# Following an antibody interface against an AlpA family regulator

The target was an AlpA family transcriptional regulator from Pseudomonadaceae, possibly a single domain of it: MAAHTNPVQLPRRFIKLAQVKEYTSLSTSEIYRRIAAGTFPKQVKLGPKSSCFVESEVLAWCEQMAAQREVA

The starting binder was an antibody Fv: VH: QVQLVESGGGVVQPGRSLRLSCAASGFTFSKNIMHWIRQSPGKGLEWVAIIWRSEDLKYYADSVKGRFTISRDNSKNTLYLQMNSLRAEDTAVYYCAKQLQKPGNFSFYMDVWGQGTTVTVSS VL: DIQMTQSPSTLSTSVGDRVTITCRASQSVGDRLAWYQQKPGKAPKLLIYKASSLESGVPSRFSGSGSGTEFTLTISSLQPDDFATYYCQQSLQGITFGQGTKLEIK

Modelled complex:
């Protein structure tokens, strides 16, 4: 099944760092550096020791990066 | 000035189809995430669908999934909503909206809306 | 699904008053919240995004505060142009709107 099928709901899933790295091709250290700088979506805390990312926000970041390259 | 203009609304019977169009100007349409949102007296504002600049990334509210299709033609700066198998509860004013683009924002907020087009589904 | 509940549903008030409208989420939405203003026959207009960031061109008498499950929109000194319906909207998990708060002349 393709990840982009039309029947899929709005991405309201929380995803883990491994999936973020798949979407962005960024290293762990680069992701957290960008979070600290306010240039990447920050994590959502699911519990005291559990955090994740909002899939739709990560995809929106990807779209912003593509748009920035085209402006330059 | 950024402008969005919807068209294609009308009165139709349940089970029929309509196609809405949204003409965009004043911004780089092809680089923007776009939304459809609807508003009815009984349910207020309801998000309907989103499309990324890549036409391969589309998502729908549960209430319309399988019946509605969002699409875009970047060469014509036009957003579409194909609405099939219409039901009475689909009666609403339909807005297209542009996602807010701000540095450091990755959440979905709509900064420019069209004036809306009215869809009435009644027997 | 995250439900957004606004209070009050209708508020009667006067020009010059300080107005506070509340939005409550059924579960935490962090700071992923917007406020919109809508006048009759018009589309919504974005006022506040990211809980407290003022959109360009919006008068400074509007402010937003809160995080997690409780949010407020404040109008510090109500003007005639501010009589409208106000909606909150979360975008942490899906996109959902509050039912609206209608601000009327007393």
């Amino acid at each position: 099944m393709a990840a982009h099928t039309n029947p899929v709901q709005l991405p309201r899933r929380f995803i883990k760092l491994a999936q973020v790295k798949e979407y962005t091709s960024l290293s762990t250290s680069e992701i957290y550096r960008r979070i600290a700088a306010g240039t990447f979506p920050k994590q959502v805390k699911l519990g005291p020791k559990s955090s994740c990312f909002v899939e739709s926000e990560v995809l929106a970041w990807c779209e912003q990066m593509a748009a920035q390259r085209e402006v330059a | 000035q950024v402008q969005l203009v919807e068209s294609g609304g009308g009165v139709v019977q349940p089970g029929r189809s309509l196609r809405l169009s949204c003409a965009a100007s004043g911004f780089t349409f092809s680089k923007n995430i776009m939304h459809w949102i609807r508003q009815s007296p009984g349910k207020g504002l309801e998000w309907v669908a989103i499309i990324w600049r890549s036409e391969d990334l589309k998502y729908y509210a549960d209430s319309v999934k399988g019946r509605f299709t969002i699409s875009r033609d970047n060469s014509k700066n036009t957003l579409y909503l194909q609405m099939n198998s219409l039901r009475a509860e689909d009666t609403a004013v339909y807005y297209c909206a542009k996602q807010l683009q701000k540095p450091g924002n990755f959440s979905f907020y709509m900064d420019v809306w069209g004036q809306g087009t009215t869809v009435t589904v009644s027997s | 699904d995250i439900q957004m509940t606004q209070s009050p549903s209708t508020l009667s008030t006067s020009v010059g008053d300080r107005v506070t409208i509340t939005c409550r989420a059924s579960q935490s939405v962090g700071d992923r919240l917007a406020w919109y203003q809508q006048k009759p026959g018009k589309a919504p207009k974005l006022l506040i995004y990211k809980a407290s960031s003022l959109e360009s061109g919006v008068p400074s008498r509007f402010s937003g505060s809160g995080s997690g499950t409780e949010f407020t929109l404040t109008i510090s000194s109500l003007q005639p142009d501010d009589f409208a319906t106000y909606y909150c909207q979360q975008s942490l998990q899906g996109i959902t709107f509050g039912q609206g708060t209608k601000l009327e002349i007393k």

All structures here were predicted, and every binding outcome was computed from them rather than measured. Numbering runs sequentially along each chain. Binder residues are marked heavy or light; all others belong to the target.

The site centred on a helix running from Ser56 to Val71. Heavy Trp52, Arg53 and Phe108 lay along it, and heavy Phe106 sat between the helix and the Thr39–Pro41 loop. Heavy Tyr59 covered Val8–Pro11, while the light chain met Arg12, Phe14, Lys42, Val44 and Glu57.

## 1. Light Q93L

The binder was altered by light Q93L in CDR-L3, and its predicted grip stayed about as it was. Glutamine had hydrogen-bonded to the Arg12 backbone and touched Phe14. Leucine traded that bond for packing along Arg12, Arg13 and Phe14, while heavy Trp52 lost contact with Leu59. The starting design remained the current lead.

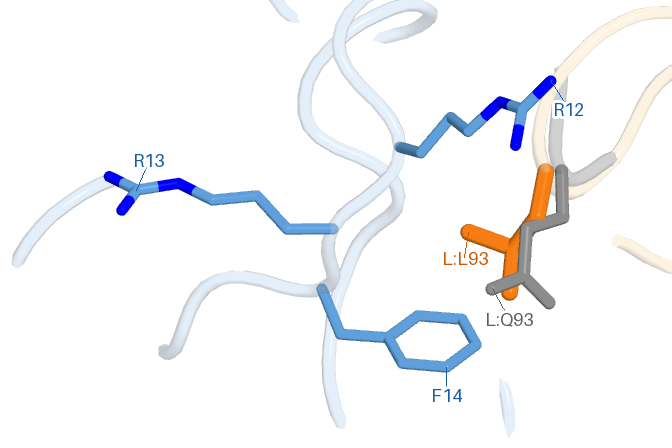
Light Q93L is shown with the old side chain gray, the new one orange, and target Arg12, Arg13 and Phe14 blue. Throughout, dashed lines are the polar contacts of just the one model drawn; the text counts only contacts that most of the models share.

## 2. Light G30Y

Light G30Y in CDR-L1 was predicted to improve binding. Glycine had made no lasting contact, whereas tyrosine rested on Val44 and hydrogen-bonded to the Lys45 backbone. Reaching this strand apparently outweighed the loss of light Arg32's bond to the Lys42 backbone. This design became the current lead.

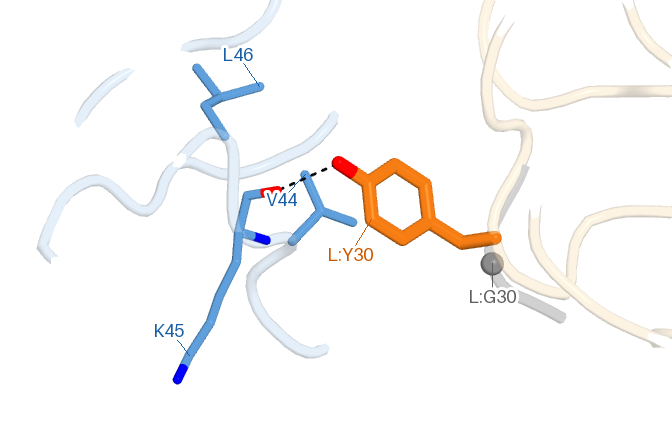
Light G30Y is shown beside target Val44, Lys45 and Leu46.

## 3. Light Q93W

Light Q93W weakened modelled binding. Tryptophan kept the Phe14 contact but lost glutamine's packing and hydrogen bond at Arg12. The pose shifted, and light Leu92 moved from Phe14 to Val54, suggesting that the large ring fitted poorly. The change was dropped.

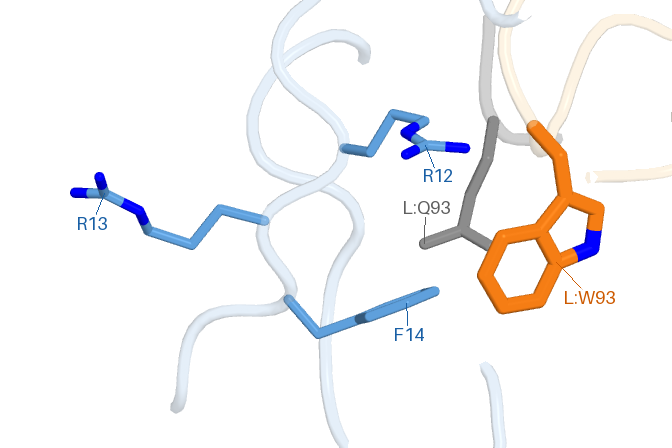
Light Q93W is shown beside target Arg12, Arg13 and Phe14.

## 4. Light R32Y

The light R32Y variant's predicted affinity sank far below that of the current lead. This CDR-L1 arginine had formed a salt bridge with Glu57, which neutral tyrosine cannot reproduce. That loss was a plausible cause, but no reliable pose emerged to check it against. Arginine stayed.

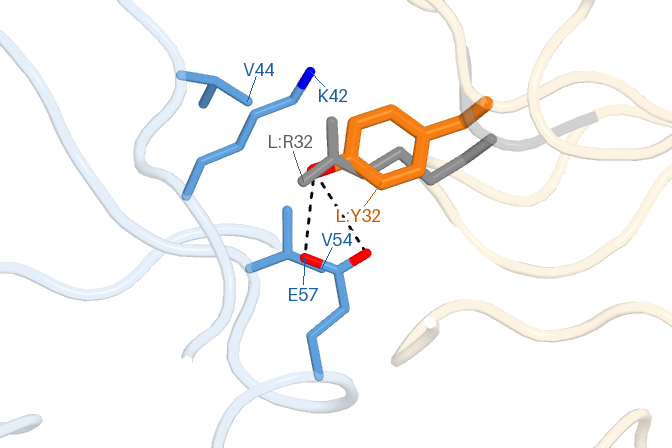
Light R32Y is shown with target Lys42, Val44, Val54 and Glu57.

## 5. Light Q93L revisited

Light Q93L was made again, now alongside light Tyr30, and the predicted grip tightened. Leucine once more exchanged the Arg12 backbone bond for packing across Arg12 to Phe14, and heavy Ser54 gained a backbone hydrogen bond to Glu63. The local contacts did not explain the difference from design 1; a change's value can depend on its background. This became the current lead.

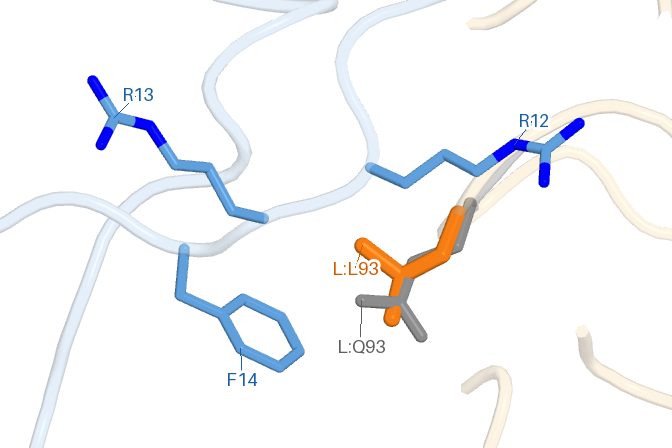
Light Q93L is shown with target Arg12, Arg13 and Phe14.

## 6. Heavy Y59H, G104L and F106R

Heavy Y59H, G104L and F106R together were predicted to impair binding severely, and no dependable pose was found. Heavy Tyr59 in CDR-H2 had covered Pro7–Pro11. In CDR-H3, heavy Gly104 had grazed Gly38, and heavy Phe106 had nestled against Phe40, Pro41 and Trp61. Placing a charge among those rings may have been costly, but the changes could not be judged separately. None was kept.

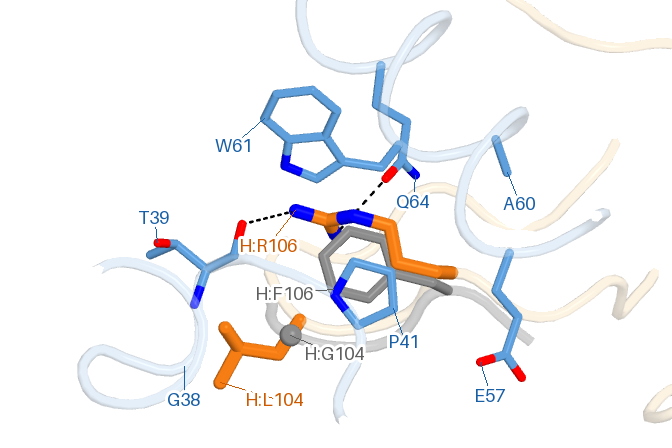
Heavy F106R and G104L are shown with target Gly38, Thr39, Pro41 and Trp61.

## 7. Heavy W52F and S107A, light Y30G

Heavy W52F and S107A with light Y30G weakened computed binding. Heavy Phe52 in CDR-H2 preserved tryptophan's contacts with Leu59, Ala60 and Glu63. However, heavy Ala107 in CDR-H3 lacked serine's hydrogen bond to Glu57, and light Gly30 surrendered the strand contacts. Design 2 suggested that this reversal contributed. The current lead stood.

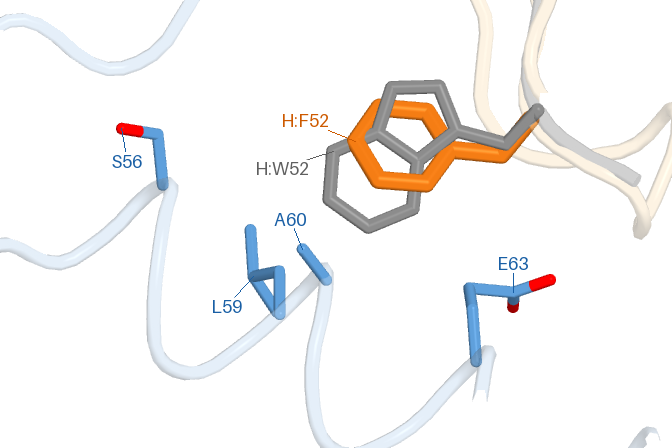
Heavy W52F is shown beside target Ser56, Leu59, Ala60 and Glu63.

## 8. Light I95L

The light I95L variant's expected affinity stayed about level with the current lead. Isoleucine in CDR-L3 had packed against Leu10; leucine only brushed it, and heavy Ile50 lost its Leu10 contact too. The thinner packing seemed tolerable, but isoleucine was retained.

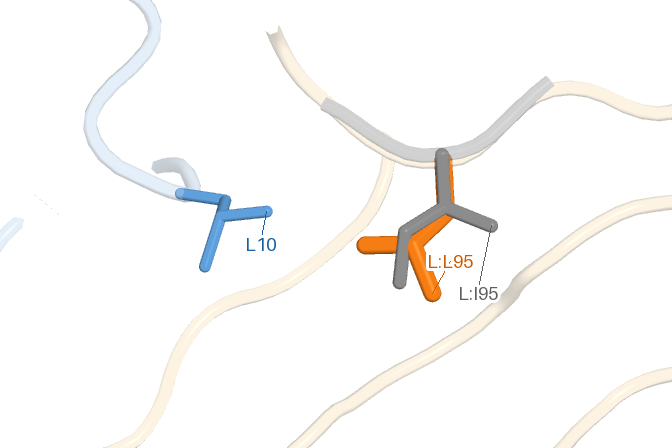
Light I95L is shown beside target Leu10.

## 9. Heavy I33M, W52F and S107Q

The binder received heavy I33M, W52F and S107Q, and its modelled grip tightened. Heavy Met33 in CDR-H1 just reached Ala60, where isoleucine had made no stable contact. Heavy Phe52 held Leu59 and Glu63 but lost Ala60, and heavy Gln107 grazed Glu57 without serine's hydrogen bond. Elsewhere, heavy Arg53 bonded to the Ala66 backbone and heavy Phe106 gained Ala60, while heavy Ser54 and Ile50 lost contacts. These mixed shifts offered no clear explanation. All three changes entered the current lead.

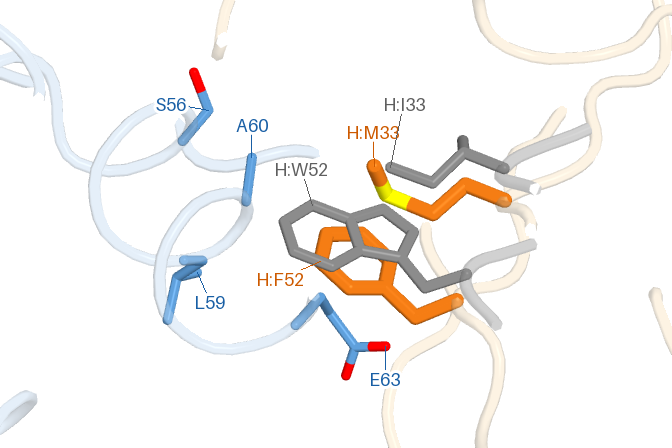
Heavy W52F and I33M are shown with target Ser56, Leu59, Ala60 and Glu63.

## 10. Heavy D56K

Heavy D56K in CDR-H2 made little predicted difference to binding. Neither side chain consistently touched the target, which probably explained why reversing the charge mattered so little. Heavy Arg53 lost its Ala66 bond, and the change was set aside.

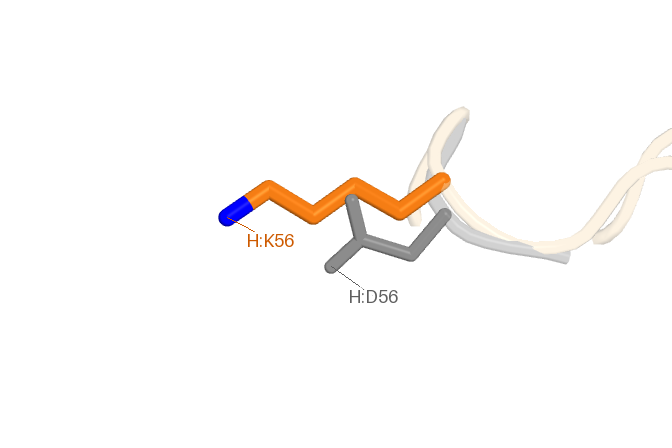
Heavy D56K is shown with no target residue close enough to draw.

## 11. Heavy F52N, Y59L and F106E

Heavy F52N, Y59L and F106E greatly weakened predicted binding, leaving no trustworthy pose. The three aromatic rings had covered, respectively, the helix at Leu59 and Glu63, the Val8–Pro11 stretch, and the hollow beside Trp61. Removing them presumably cost much packing, and the new glutamate may also have repelled Glu57. The combination was discarded.

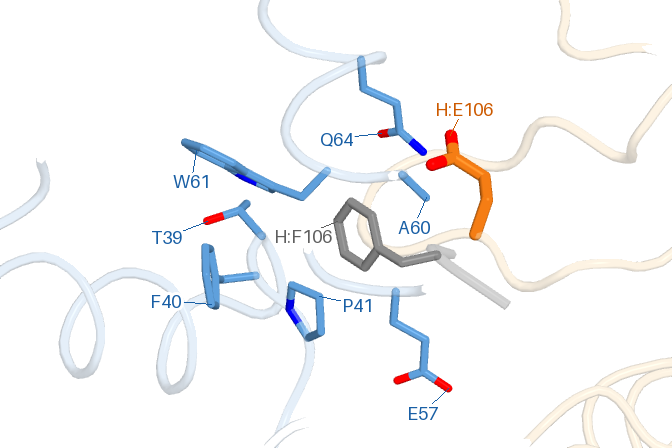
Heavy F106E is laid onto the earlier design's pose, with target Phe40, Pro41, Glu57 and Trp61.

## 12. Heavy K31A and Y59K, light L92F

With heavy K31A and Y59K plus light L92F, computed affinity fell below the current lead. Heavy Ala31 in CDR-H1 kept lysine's Ala67 contact, and light Phe92 in CDR-L3 extended from Phe14 to Val44 and Val54. Heavy Lys59, though, left Val8–Pro11 and only skimmed Glu55, and the pose shifted. Losing the tyrosine was a likely, unproven, cause. Nothing was carried forward.

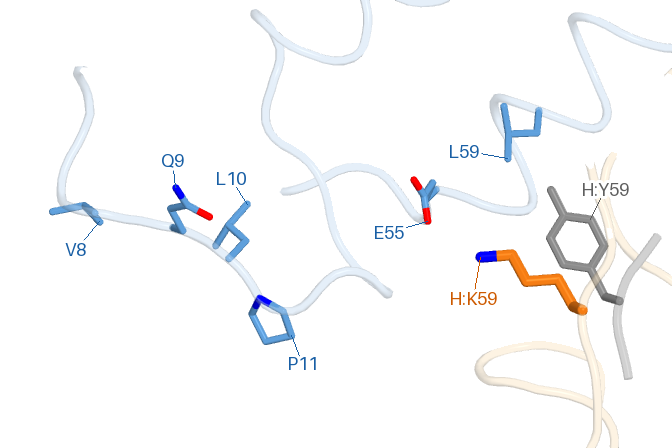
Heavy Y59K is shown with target Val8–Pro11, Glu55 and Leu59.

## 13. Heavy R53Y, N105L and F106Y

Heavy R53Y, N105L and F106Y left the predicted grip much as it was. Heavy Tyr53 in CDR-H2 gave up salt bridges to Glu63 and Glu70, but packed along the helix and bonded to the Ala66 and Ala67 backbones. Heavy Leu105 kept the main-chain bond to Gln64. Heavy Tyr106 retained most ring contacts and added a bond to the Thr39 backbone. Gains and losses may have cancelled, and the current lead stood.

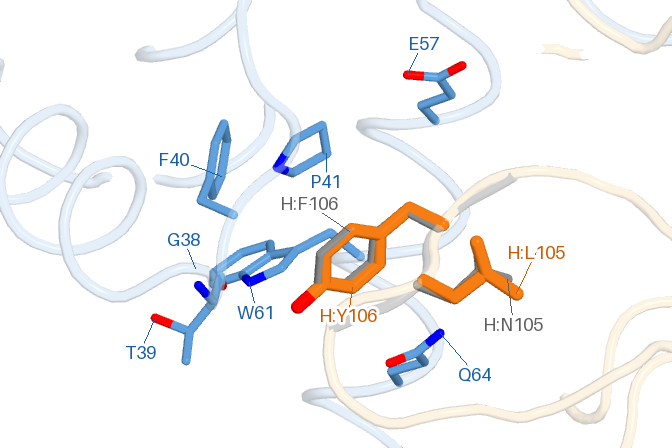
Heavy F106Y and N105L are shown with target Thr39, Pro41, Trp61 and Gln64.

## 14. Heavy K31L

Heavy K31L was predicted to make little difference to binding. Leucine kept the Ala67 contact and reached Val71, a suitably nonpolar partner, while heavy Arg53 lost its Ala66 bond. The change was not adopted.

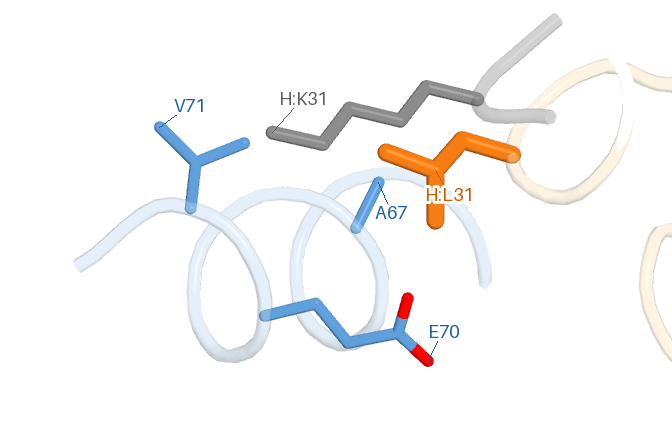
Heavy K31L is shown beside target Ala67, Glu70 and Val71.

## 15. Heavy K31L, Q99Y and F108Y

Heavy K31L, Q99Y and F108Y strengthened modelled binding. Heavy Leu31 touched Glu70 as well as Ala67. In CDR-H3, heavy Tyr99 brushed Ala60 and Gln64, where glutamine had had no regular partner. Heavy Tyr108 kept Ser56 and Ala60, adding Leu10 and a hydrogen bond to the Ser56 backbone. Heavy Gln107 also gained a bond to Glu57. Since heavy K31L alone had been neutral, one or both tyrosines probably contributed. This became the current lead.

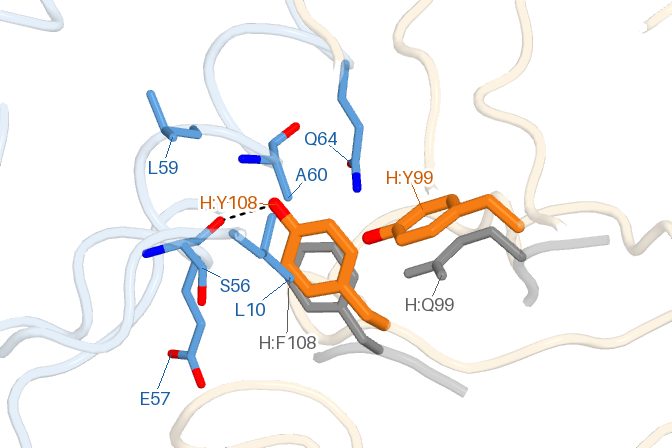
Heavy F108Y and Q99Y are shown with target Leu10, Ser56, Ala60 and Gln64.

## 16. Heavy E55L

The heavy E55L variant's predicted affinity stayed near the current lead. Glutamate in CDR-H2 had made no persistent contact; leucine met Cys62 and Glu63 and bonded to the latter through its own backbone. Heavy Leu31 exchanged Ala67 for Val71. The added contacts brought no evident benefit, so glutamate stayed.

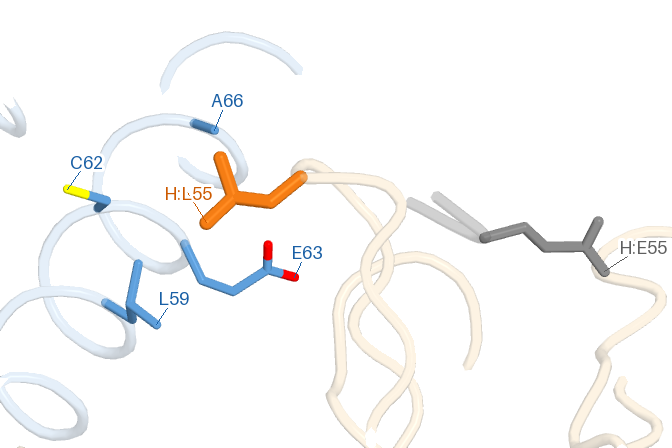
Heavy E55L is shown with the old binder laid onto the new pose, beside target Leu59, Cys62, Glu63 and Ala66.

## 17. Heavy M33F and D56G, light L93Q

The binder was altered by heavy M33F and D56G with light L93Q, and its computed grip hardly moved. Heavy Phe33 added Gln64 to methionine's Ala60 and Glu63 contacts, while heavy Gly56 stayed off the target. Light Gln93 recovered the Arg12 bond but lost Arg13 and Phe14, and heavy Gln107 released Glu57. These effects may have balanced. The current lead was retained.

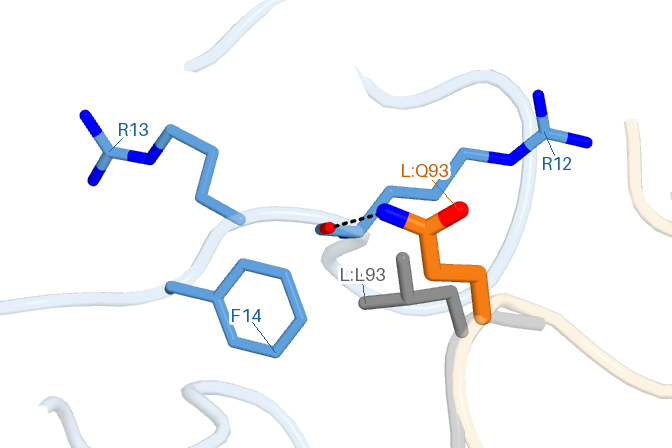
Light L93Q is shown beside target Arg12, Arg13 and Phe14.

## 18. Heavy Y108F, light R32Y and L93M

Heavy Y108F with light R32Y and L93M was predicted to impair binding. Heavy Phe108 kept its packing but lost the Ser56 bond, light Met93 lost Arg13, and heavy Gln107 let go of Glu57. Light Tyr32 packed against Val44 and Val54 and replaced the Glu57 salt bridge with a hydrogen bond. Weaker polar anchoring was a plausible cause, though the contacts did not explain why the drop was milder than in design 4. The changes were rejected.

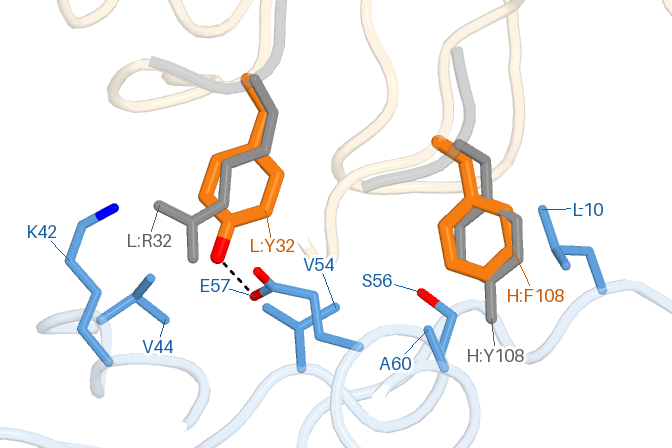
Heavy Y108F and light R32Y are shown with target Leu10, Val44, Ser56 and Glu57.

## What the predictions favored

Design 15 was the best overall, with a confidently modelled interface and far better predicted binding than the start. It carried heavy K31L, I33M, W52F, Q99Y, S107Q and F108Y, plus light G30Y and Q93L.

Its sequence was: VH: QVQLVESGGGVVQPGRSLRLSCAASGFTFSLNMMHWIRQSPGKGLEWVAIIFRSEDLKYYADSVKGRFTISRDNSKNTLYLQMNSLRAEDTAVYYCAKYLQKPGNFQYYMDVWGQGTTVTVSS VL: DIQMTQSPSTLSTSVGDRVTITCRASQSVYDRLAWYQQKPGKAPKLLIYKASSLESGVPSRFSGSGSGTEFTLTISSLQPDDFATYYCQQSLLGITFGQGTKLEIK

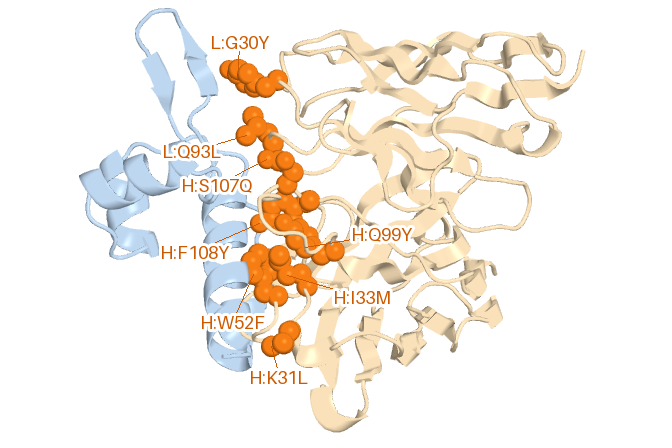
The final complex is shown with the target pale blue, the binder pale orange, and side chains differing from the start as orange spheres.

Single changes gave the clearest preferences: tyrosine at light 30 against Val44 and Lys45, arginine at light 32 opposite Glu57, and, once light Tyr30 was present, leucine at light 93 along Arg12–Phe14.

Heavy-chain evidence came mostly from combinations and was less certain. The predictions favored aromatic rings at heavy 59 over Val8–Pro11, heavy 106 beside Pro41 and Trp61, and heavy 52 on the helix. They also favored a combination in which heavy Tyr108 and Gln107 hydrogen-bonded to Ser56 and Glu57, respectively.

The changes to avoid, by these predictions, were tyrosine in place of the charge at light 32, bulky tryptophan at light 93, and combinations putting charged or smaller side chains at heavy 59 and 106. Single changes at heavy 31, 55 and 56 or light 95 offered little, even when they added contacts.